# Mutating a minibinder against a pyridoxamine 5'-phosphate oxidase domain protein

The target was the pyridoxamine 5'-phosphate oxidase N-terminal domain-containing protein from Candidatus Gottesmanbacteria.

Target sequence: MNTKNKNIIKDILQATPLLSMASITKDGKSWICTAFYAYDDKLKLYFLTPPTTQHSKNLEKNASVAISVFDTHQNPDDKKRGLQIFGACHKAAGNEIEKGLRIYGKRFVDFGKKILSPEDIEKSKMHSRFYVVVPQKIKIFDELVFGEEIWVTVVI

Starting binder: NPLDFGSKDAKPADEITLDDVKEYFDAGGTLDELKATIKKAHDNGKISDDDQYFLFLLTLYYLSEQ

Predicted complex (target, then binder):
Amino acid sequence: MNTKNKNIIKDILQATPLLSMASITKDGKSWICTAFYAYDDKLKLYFLTPPTTQHSKNLEKNASVAISVFDTHQNPDDKKRGLQIFGACHKAAGNEIEKGLRIYGKRFVDFGKKILSPEDIEKSKMHSRFYVVVPQKIKIFDELVFGEEIWVTVVI
Amino acid sequence: NPLDFGSKDAKPADEITLDDVKEYFDAGGTLDELKATIKKAHDNGKISDDDQYFLFLLTLYYLSEQ
Repeated sequence: MNTKNKNIIKDILQATPLLSMASITKDGKSWICTAFYAYDDKLKLYFLTPPTTQHSKNLEKNASVAISVFDTHQNPDDKKRGLQIFGACHKAAGNEIEKGLRIYGKRFVDFGKKILSPEDIEKSKMHSRFYVVVPQKIKIFDELVFGEEIWVTVVI
Repeated sequence: NPLDFGSKDAKPADEITLDDVKEYFDAGGTLDELKATIKKAHDNGKISDDDQYFLFLLTLYYLSEQ
């Protein structure tokens, strides 16, 4: 992936901290959820969700996901930008957990303060766990850079 | 102990893992002692604000899995 395209992807990820993720139910039907996320230098996405949700159960059976990242305040006449990301999502394990905590905490500076209250860790319980999206393909829509109605596809 | 900041066995805060936290509790460490150790390290300038929050979150993540 060239440096220009990587920088455009990072700019969009940085500007828009919510993703929508499609997953596949055990019956082969579509499912959707939304989450705040952080990203690393390999463009992996890290988000928190309870393992008990339907989308978490979907991932246990089928890791295939599609993700949209875009600013919902765009107007039809604006120069539009957004990402469609295709890949796999799994529950974080090993050093992915420490990585997730660091980059998620850095992006969302009040995260942890709300969960832990400054005075009392033992009163808090974290029901969510990190999940990691490993991108395989990214479609970039950036009309300022690529021109009107043009998508650029990057394979990871 | 990797969490005893300032000792020769300490790890840099950014290298502390969930396994290090587990090892601390398996060895009979208490949450109150860990909180005090992290706070002392921060107050003495051995770890940053960001490192302190990371270590508290890592501890919470571990305890929430128990």

Nothing was measured at the bench; all structures and outcomes here are computational predictions.

## Trial 1: Asp14→Ser + Tyr61→Ala

In the starting binder, the first baseline, loop residue Asp14 only grazed target Arg102. Tyr61, on helix 3, sat among target Ile97, Leu101, Met126, Arg129 and Phe130 and hydrogen-bonded to the Phe130 backbone. The double mutation decreased predicted affinity and was dropped.

Ser14 gained a backbone hydrogen bond to target Arg102, but Ala61 hardly reached Leu101 and Met126. Emptying that largely hydrophobic pocket was the likely cost, although the mutations were not tested separately.

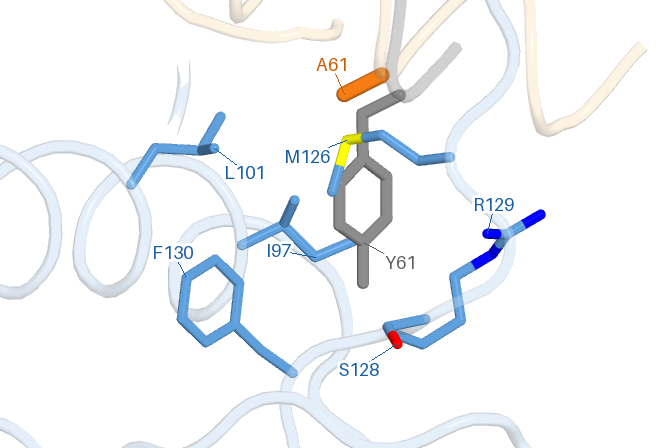
Tyr61→Ala, with the old side chain in gray, the new one in orange, and target residues including Ile97, Met126 and Phe130 in blue. Each close-up shows one of several predicted models, with close polar atoms joined by dashes; the description keeps to bonds found in a majority of the models.

## Trial 2: Asp14→Tyr + Tyr61→Val

This variant was built from the baseline by changing the same loop residue and pocket tyrosine. It was predicted to be a far weaker binder and was discarded.

The binder could not be placed reliably, leaving no contacts to interpret. Valine is short and a relatively poor helix former, so it may have suited position 61 badly, but Tyr14 could also have contributed.

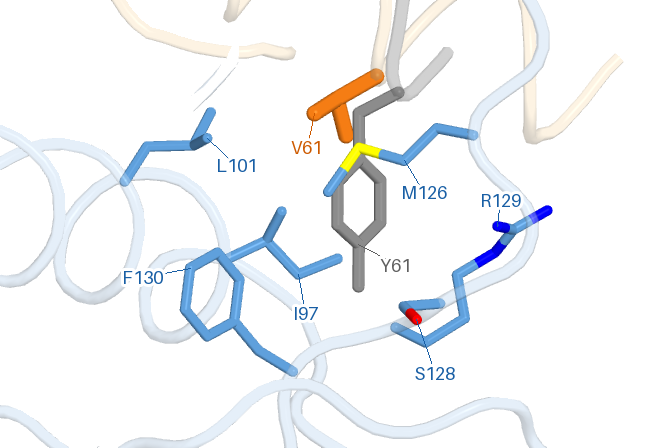
Tyr61→Val, shown with target Ile97, Leu101, Met126 and Phe130.

## Trial 3: Leu60→Lys

Leu60, on binder helix 3, lay against target Leu116, Ser124 and Met126. Lysine here left predicted binding about as it was, so leucine stayed.

Lys60 touched target Ile115 and Met126 and hydrogen-bonded to the backbones of Asp120 and Ser124. Its hydrocarbon stem probably stood in for leucine, while the new bonds may only have repaid the cost of partly burying a charge.

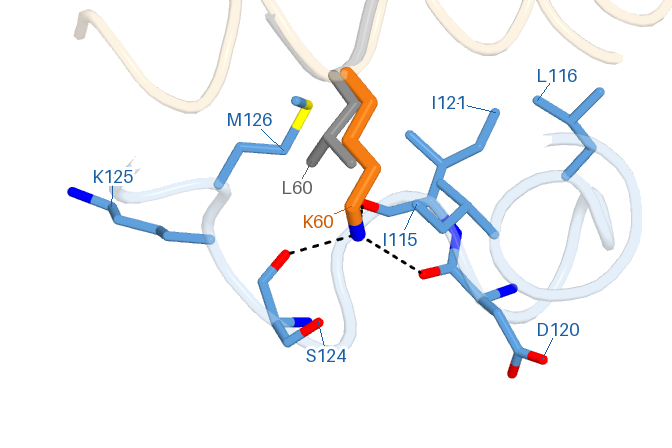
Leu60→Lys beside target Ile115, Asp120, Ser124 and Met126.

## Trial 4: Leu57→Gln

One turn earlier in that helix, Leu57 contacted target Phe111 and Leu116. Once glutamine was in the sequence, computed affinity was essentially unchanged, and the baseline stood.

Gln57 rested against target Leu101, Phe111 and Ile115 and hydrogen-bonded to the Phe111 backbone. Finding a partner for the amide plausibly offset the loss of a hydrophobic side chain.

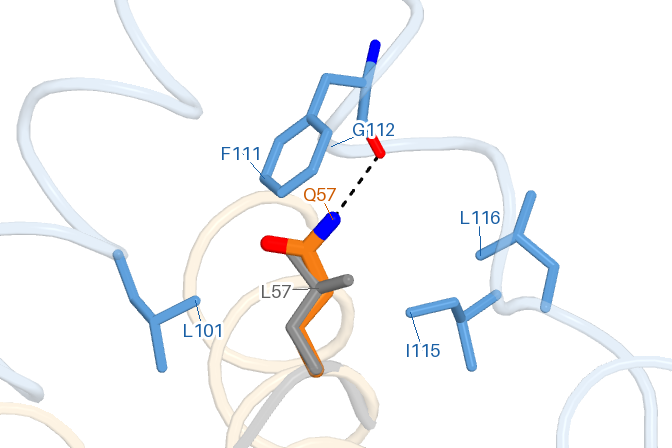
Leu57→Gln among target Leu101, Phe111, Ile115 and Leu116.

## Trial 5: Leu57→Met + Tyr61→Trp

Binder Leu57 touched target Phe111 and Leu116, while Tyr61 occupied the pocket by target Phe130. Changing both did not appreciably alter predicted affinity, and neither mutation was kept.

Met57 reached target Leu101, Phe111, Ile115 and Met126. Trp61 retained the pocket packing and added target Leu48, but lacked tyrosine's hydrogen bond. The pocket apparently accepted a larger aromatic ring, though broader contact brought no net gain.

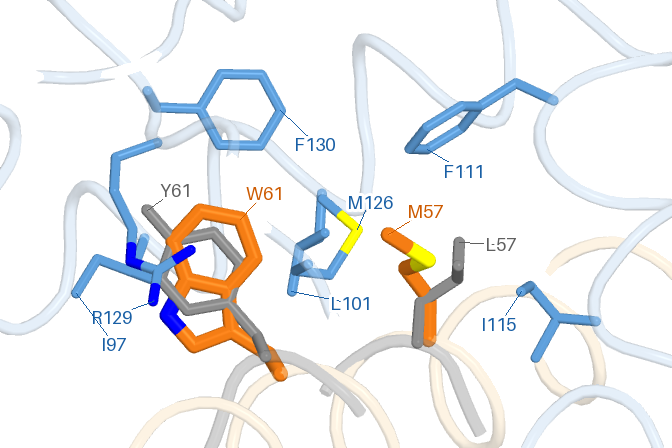
Leu57→Met + Tyr61→Trp with target Leu101, Phe111, Met126 and Phe130.

## Trial 6: Ala13→Asp + Leu31→Phe

Binder loop residue Ala13 made a backbone hydrogen bond to target Arg102, and Leu31, on helix 2, leaned on target Ile121 and Glu122. Compared with the baseline, the variant was the weaker binder in the prediction and was set aside.

Asp13 kept the bond, whereas Phe31 touched only target Ile121. The rigid ring may have fitted less well than leucine, though an effect of Asp13 could not be excluded.

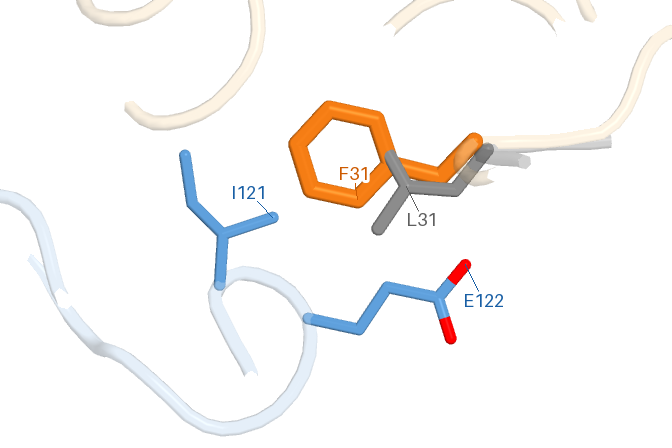
Leu31→Phe next to target Ile121 and Glu122.

## Trial 7: Tyr53→Phe + Tyr61→Phe

On binder helix 3, Tyr53 touched target Lys113, and Tyr61 bonded to the target's Phe130 backbone. Removing both hydroxyls left modelled binding much the same, and the tyrosines stayed.

Phe53 shifted to target Gly105, Val109, Gly112 and Leu116. Phe61 lost target Phe130 but held the rest of the pocket. This suggested that the ring mattered more than the hydrogen bond, unless Phe53 masked a loss.

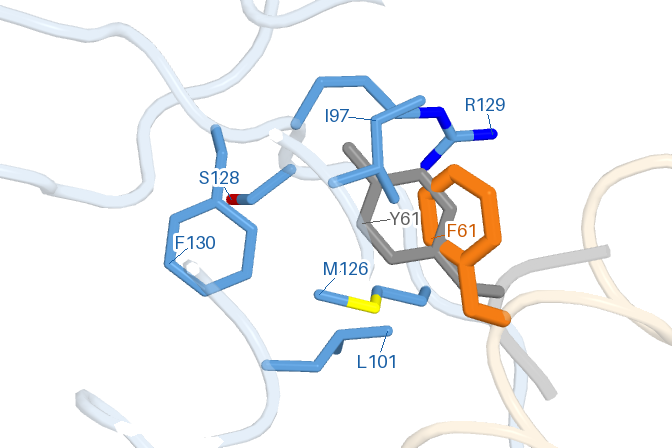
Tyr61→Phe with target Ile97, Leu101, Met126 and Phe130.

## Trial 8: Leu58→Met + Ser64→Phe

Also on helix 3, Leu58 contacted target Leu101, while Ser64 nestled against target Met126 and made backbone-mediated hydrogen bonds with it and Arg129. With both mutations in place, predicted affinity was much lower, and they were rejected.

Met58 only brushed target Leu101 and Arg102. Phe64 lost the bond to target Met126 and lay against Glu122 and Lys125. A bulky ring probably could not replace a small polar group there, though looser packing at 58 may have added to the damage.

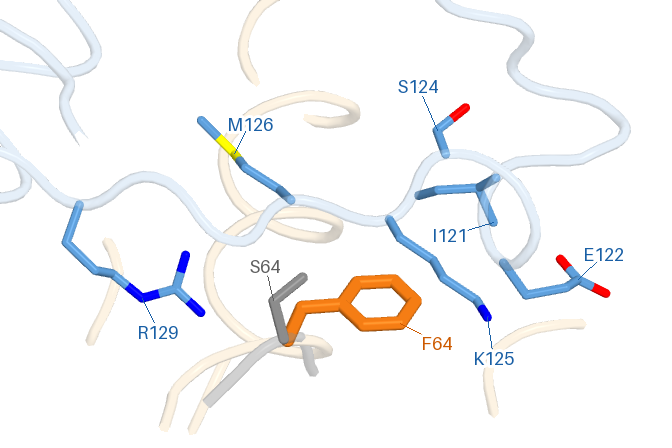
Ser64→Phe near target Glu122, Lys125, Met126 and Arg129.

## Trial 9: Phe54→Leu

Phe54, on binder helix 3, covered target Glu98, Leu101 and Arg102. The change to leucine made little difference to predicted affinity and was not adopted.

Leu54 met target Gly105 and Lys106 instead. Binder Asp51 lost its salt bridge to target Arg102, while binder Asp50 gained one to target Lys113, so the losses and gains may have cancelled.

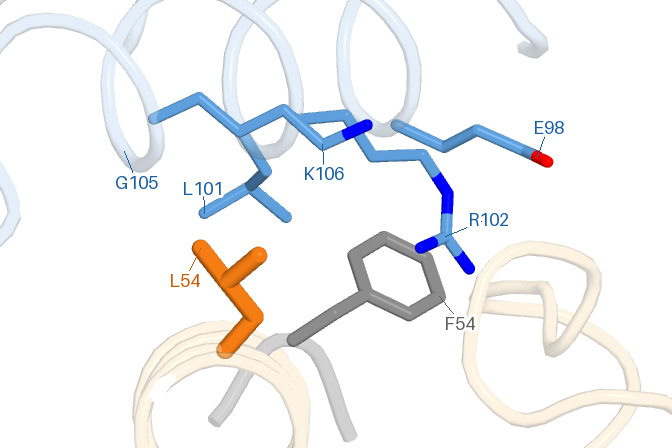
Phe54→Leu with target Glu98, Leu101, Arg102, Gly105 and Lys106.

## Trial 10: Glu65→Lys

Near the end of binder helix 3, Glu65 lay along target Arg129 and formed a salt bridge with it. The lysine variant was predicted to bind more weakly than the baseline and was dropped.

Lys65 made only a backbone hydrogen bond to that arginine. The likely problem was trading a favorable side-chain contact for a positive charge beside another positive charge.

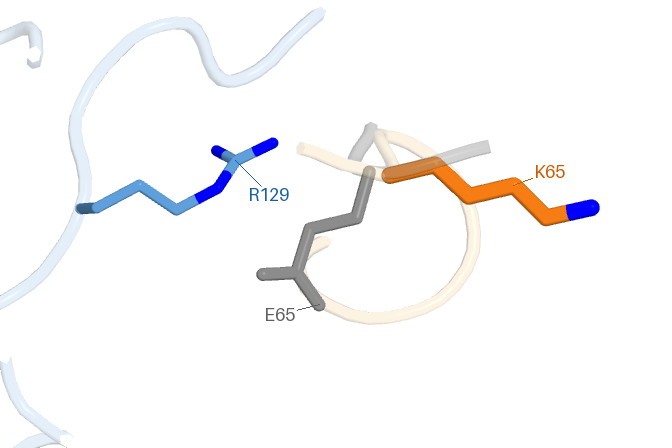
Glu65→Lys beside target Arg129.

## Trial 11: Phe56→Val

Phe56, on binder helix 3, touched target Ile121. Valine at this position strengthened predicted binding, and the variant became the baseline.

Val56 contacted target Ser117, Pro118 and Ile121, and binder Lys35 and Ile38 also settled against Pro118. The smaller side chain may have let this stretch of the target approach more closely, at least with the neighboring binder residues then present.

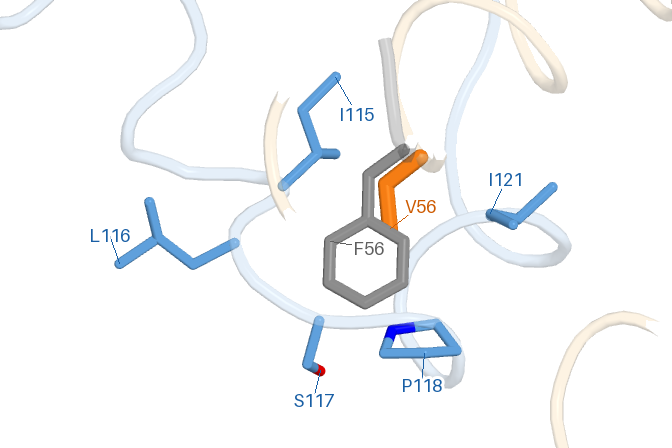
Phe56→Val with target Ser117, Pro118 and Ile121.

## Trial 12: Leu31→Ile

Binder Leu31 still spanned target Ile121 and Glu122. Once isoleucine replaced it, computed affinity was lower, so leucine was retained.

Ile31 kept target Glu122 but lost Ile121. Since the two side chains are isomers, shape was the likely explanation: branching nearer the backbone seemed to cost a hydrophobic contact.

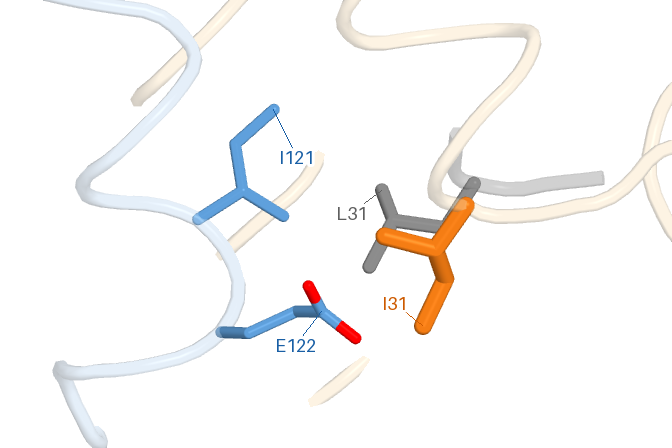
Leu31→Ile next to target Ile121 and Glu122.

## Trial 13: Gln52→Arg + Tyr61→His

In this baseline, helix 3 residue Gln52 hydrogen-bonded to the backbone of target Leu116 and touched Pro118, while binder Tyr61 remained in its pocket. The pair of mutations sharply decreased predicted affinity and was discarded.

Arg52 scarcely reached target Leu116. His61 kept target Ile97, Met126 and Arg129 but lost both packing and bonding to Phe130. Phenylalanine had also lost those with no net penalty, so histidine's smaller, more polar ring, the loss of Gln52, or both were likelier causes.

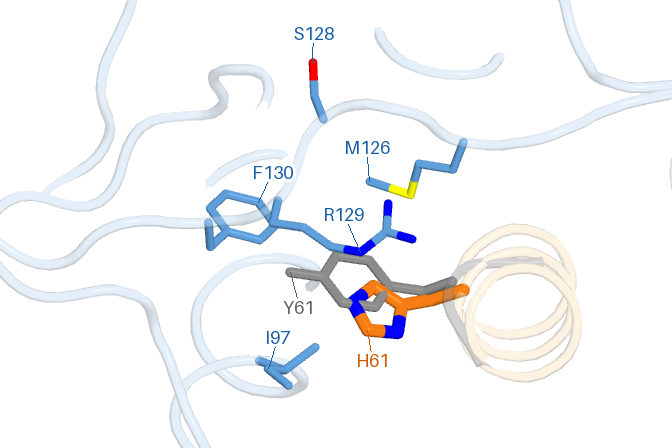
Tyr61→His among target Ile97, Met126, Arg129 and Phe130.

## Trial 14: Leu31→Tyr

This variant put tyrosine in place of the helix 2 leucine that rested on target Ile121 and Glu122. It was modelled as much the weaker binder, and the baseline held.

Tyr31 touched only target Ile121, and binder Lys35 and Ile38 came away from target Pro118. The large ring may have wedged apart surfaces that leucine allowed to meet.

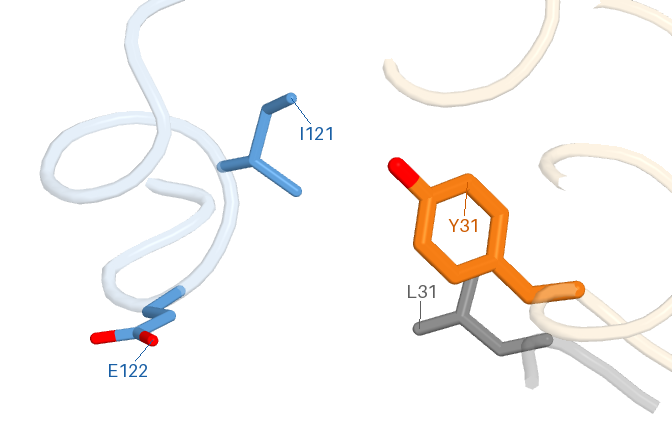
Leu31→Tyr beside target Ile121 and Glu122.

## Trial 15: Leu31→Val + Phe54→Tyr

Binder Leu31 contacted target Ile121 and Glu122, and binder Phe54 lay over target Glu98, Leu101 and Arg102. Together the mutations weakened predicted binding, and neither was kept.

Val31 lost target Ile121, while Tyr54 hydrogen-bonded to target Arg102 but left Glu98. The resemblance to the isoleucine result pointed toward position 31 without isolating it.

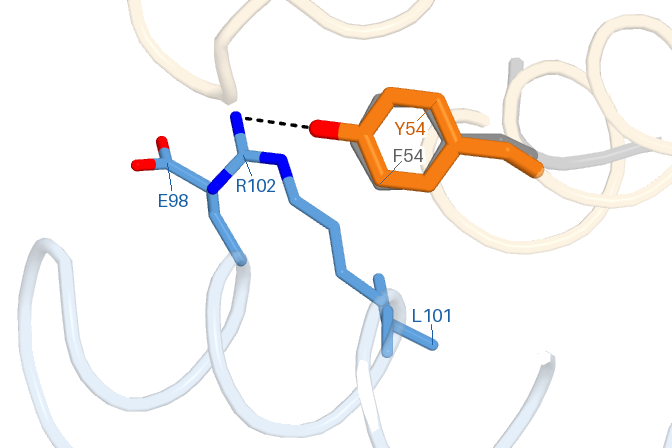
Phe54→Tyr with target Glu98, Leu101 and Arg102.

## Trial 16: Tyr53→Lys + Glu65→Leu

Binder Tyr53 now bonded to the backbone of target Phe111 and touched Gly112 and Lys113. Binder Glu65 formed salt bridges with target Lys91 and Arg129. With both replaced, predicted affinity was higher, and this became the baseline.

Lys53 hydrogen-bonded to the backbones of target Gly105, Phe108, Val109 and Phe111. Leu65 gave up the salt bridges but stayed against target Arg129. Carbonyls exposed where a helix turns into a loop suit a lysine's ammonium group, which could explain the gain, although neither mutation was tried alone.

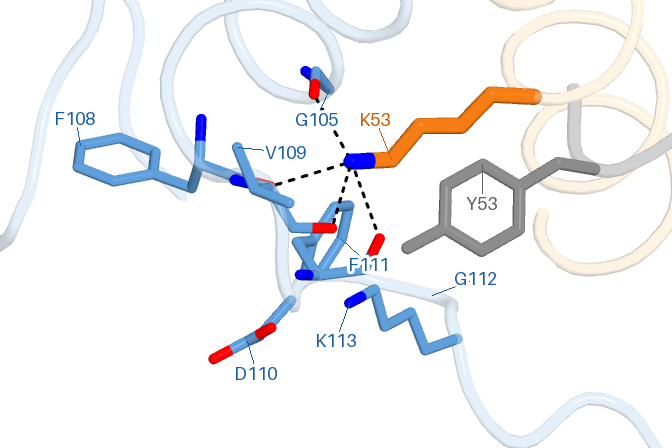
Tyr53→Lys with target Gly105, Phe108, Val109 and Phe111.

## Trial 17: Leu65→Ser

The binder's new Leu65 lay against target Arg129. The serine variant was predicted to be neither clearly stronger nor weaker, so leucine stayed.

Ser65 hydrogen-bonded to the same arginine. A polar contact apparently served about as well as nonpolar packing here, and neither residue brought the positive charge that lysine had.

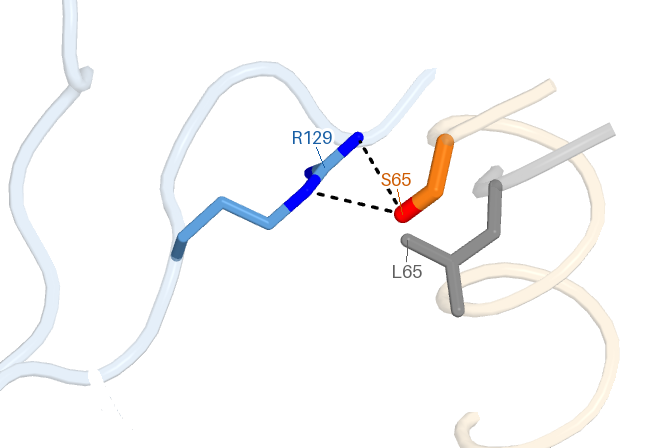
Leu65→Ser beside target Arg129.

## Trial 18: Lys35→Tyr + Val56→Phe

By now Lys35, on binder helix 2, only skimmed target Ile115 and Leu116, and binder Val56 touched just Ile115. Introducing tyrosine while restoring the original phenylalanine strengthened predicted binding, and both were carried forward.

Tyr35 lay across target Leu116, Ser117, Pro118 and Ile121 and hydrogen-bonded to the Leu116 and Ser117 backbones. Phe56 contacted target Ile115 and Ile121. The rings may have filled this region jointly. Valine's earlier advantage could have depended on its neighbors, or Tyr35 could have outweighed its loss.

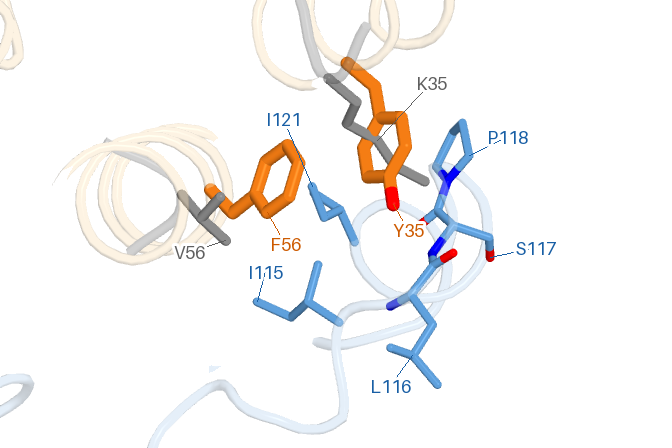
Lys35→Tyr + Val56→Phe with target Ile115, Leu116, Ser117, Pro118 and Ile121.

## Trial 19: Leu63→Ile + Ser64→Phe

On binder helix 3, Leu63 had only glancing contact with target Ile121, while Ser64 retained its bonds to target Met126 and Arg129. The double change greatly decreased predicted affinity and was rejected.

Ile63 remained peripheral. Phe64 spread over target Glu122, Ser124, Lys125 and Met126 but lost the Met126 hydrogen bond, and binder Tyr35 and Phe56 parted from target Ile121. Both variants containing Phe64 fared badly, making its bulk the main suspect, though it was never tested alone.

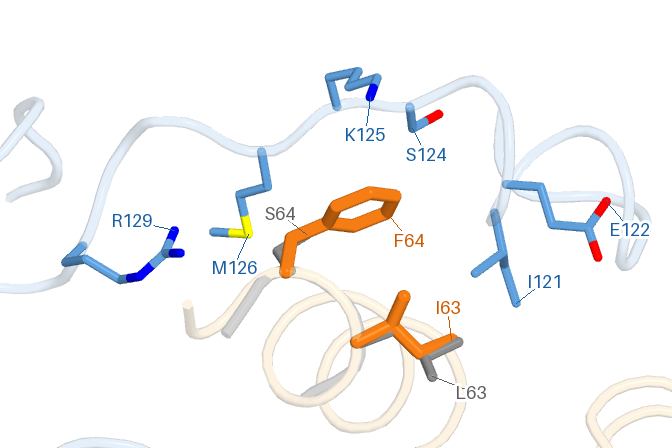
Leu63→Ile + Ser64→Phe near target Ile121, Glu122, Lys125 and Met126.

## The final design

The best design came from trial 18 and was predicted to bind far better than the start, with a confidently modelled interface. It carried Lys35→Tyr + Tyr53→Lys + Glu65→Leu, position 56 having returned to phenylalanine.

Final binder: NPLDFGSKDAKPADEITLDDVKEYFDAGGTLDELYATIKKAHDNGKISDDDQKFLFLLTLYYLSLQ

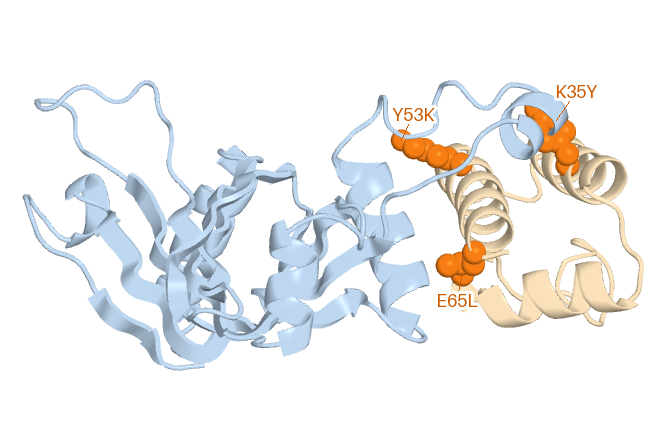
The whole final complex, with the target pale blue, the binder pale orange, and side chains that differ from the start as orange spheres.

## What this target wants from a binder

The predictions favored a large aromatic residue at binder position 61, in the pocket formed by target Ile97, Leu101, Met126, Arg129 and Phe130. Variants with phenylalanine or tryptophan matched tyrosine, while those with alanine, valine or histidine fell behind, always alongside a second mutation. At binder position 31, leucine spanned target Ile121 and Glu122, and every variant with a beta-branched or aromatic replacement did worse.

They also favored side chains that reached the target's backbone: Lys53 into the turn from Gly105 to Phe111, Tyr35 along Leu116 and Ser117, and a small Ser64 beside Met126. Lys53 was favored together with Leu65, and Tyr35 together with Phe56.

Binder Phe54, Leu57 and Leu60 supplied hydrophobic packing but tolerated substitutes that found other contacts, and position 65 accepted glutamate, leucine or serine. The changes to avoid, on these predictions, were shrinking the aromatic at 61, reshaping Leu31, adding a bulky ring at 64, and placing a positive charge at 65 beside target Arg129.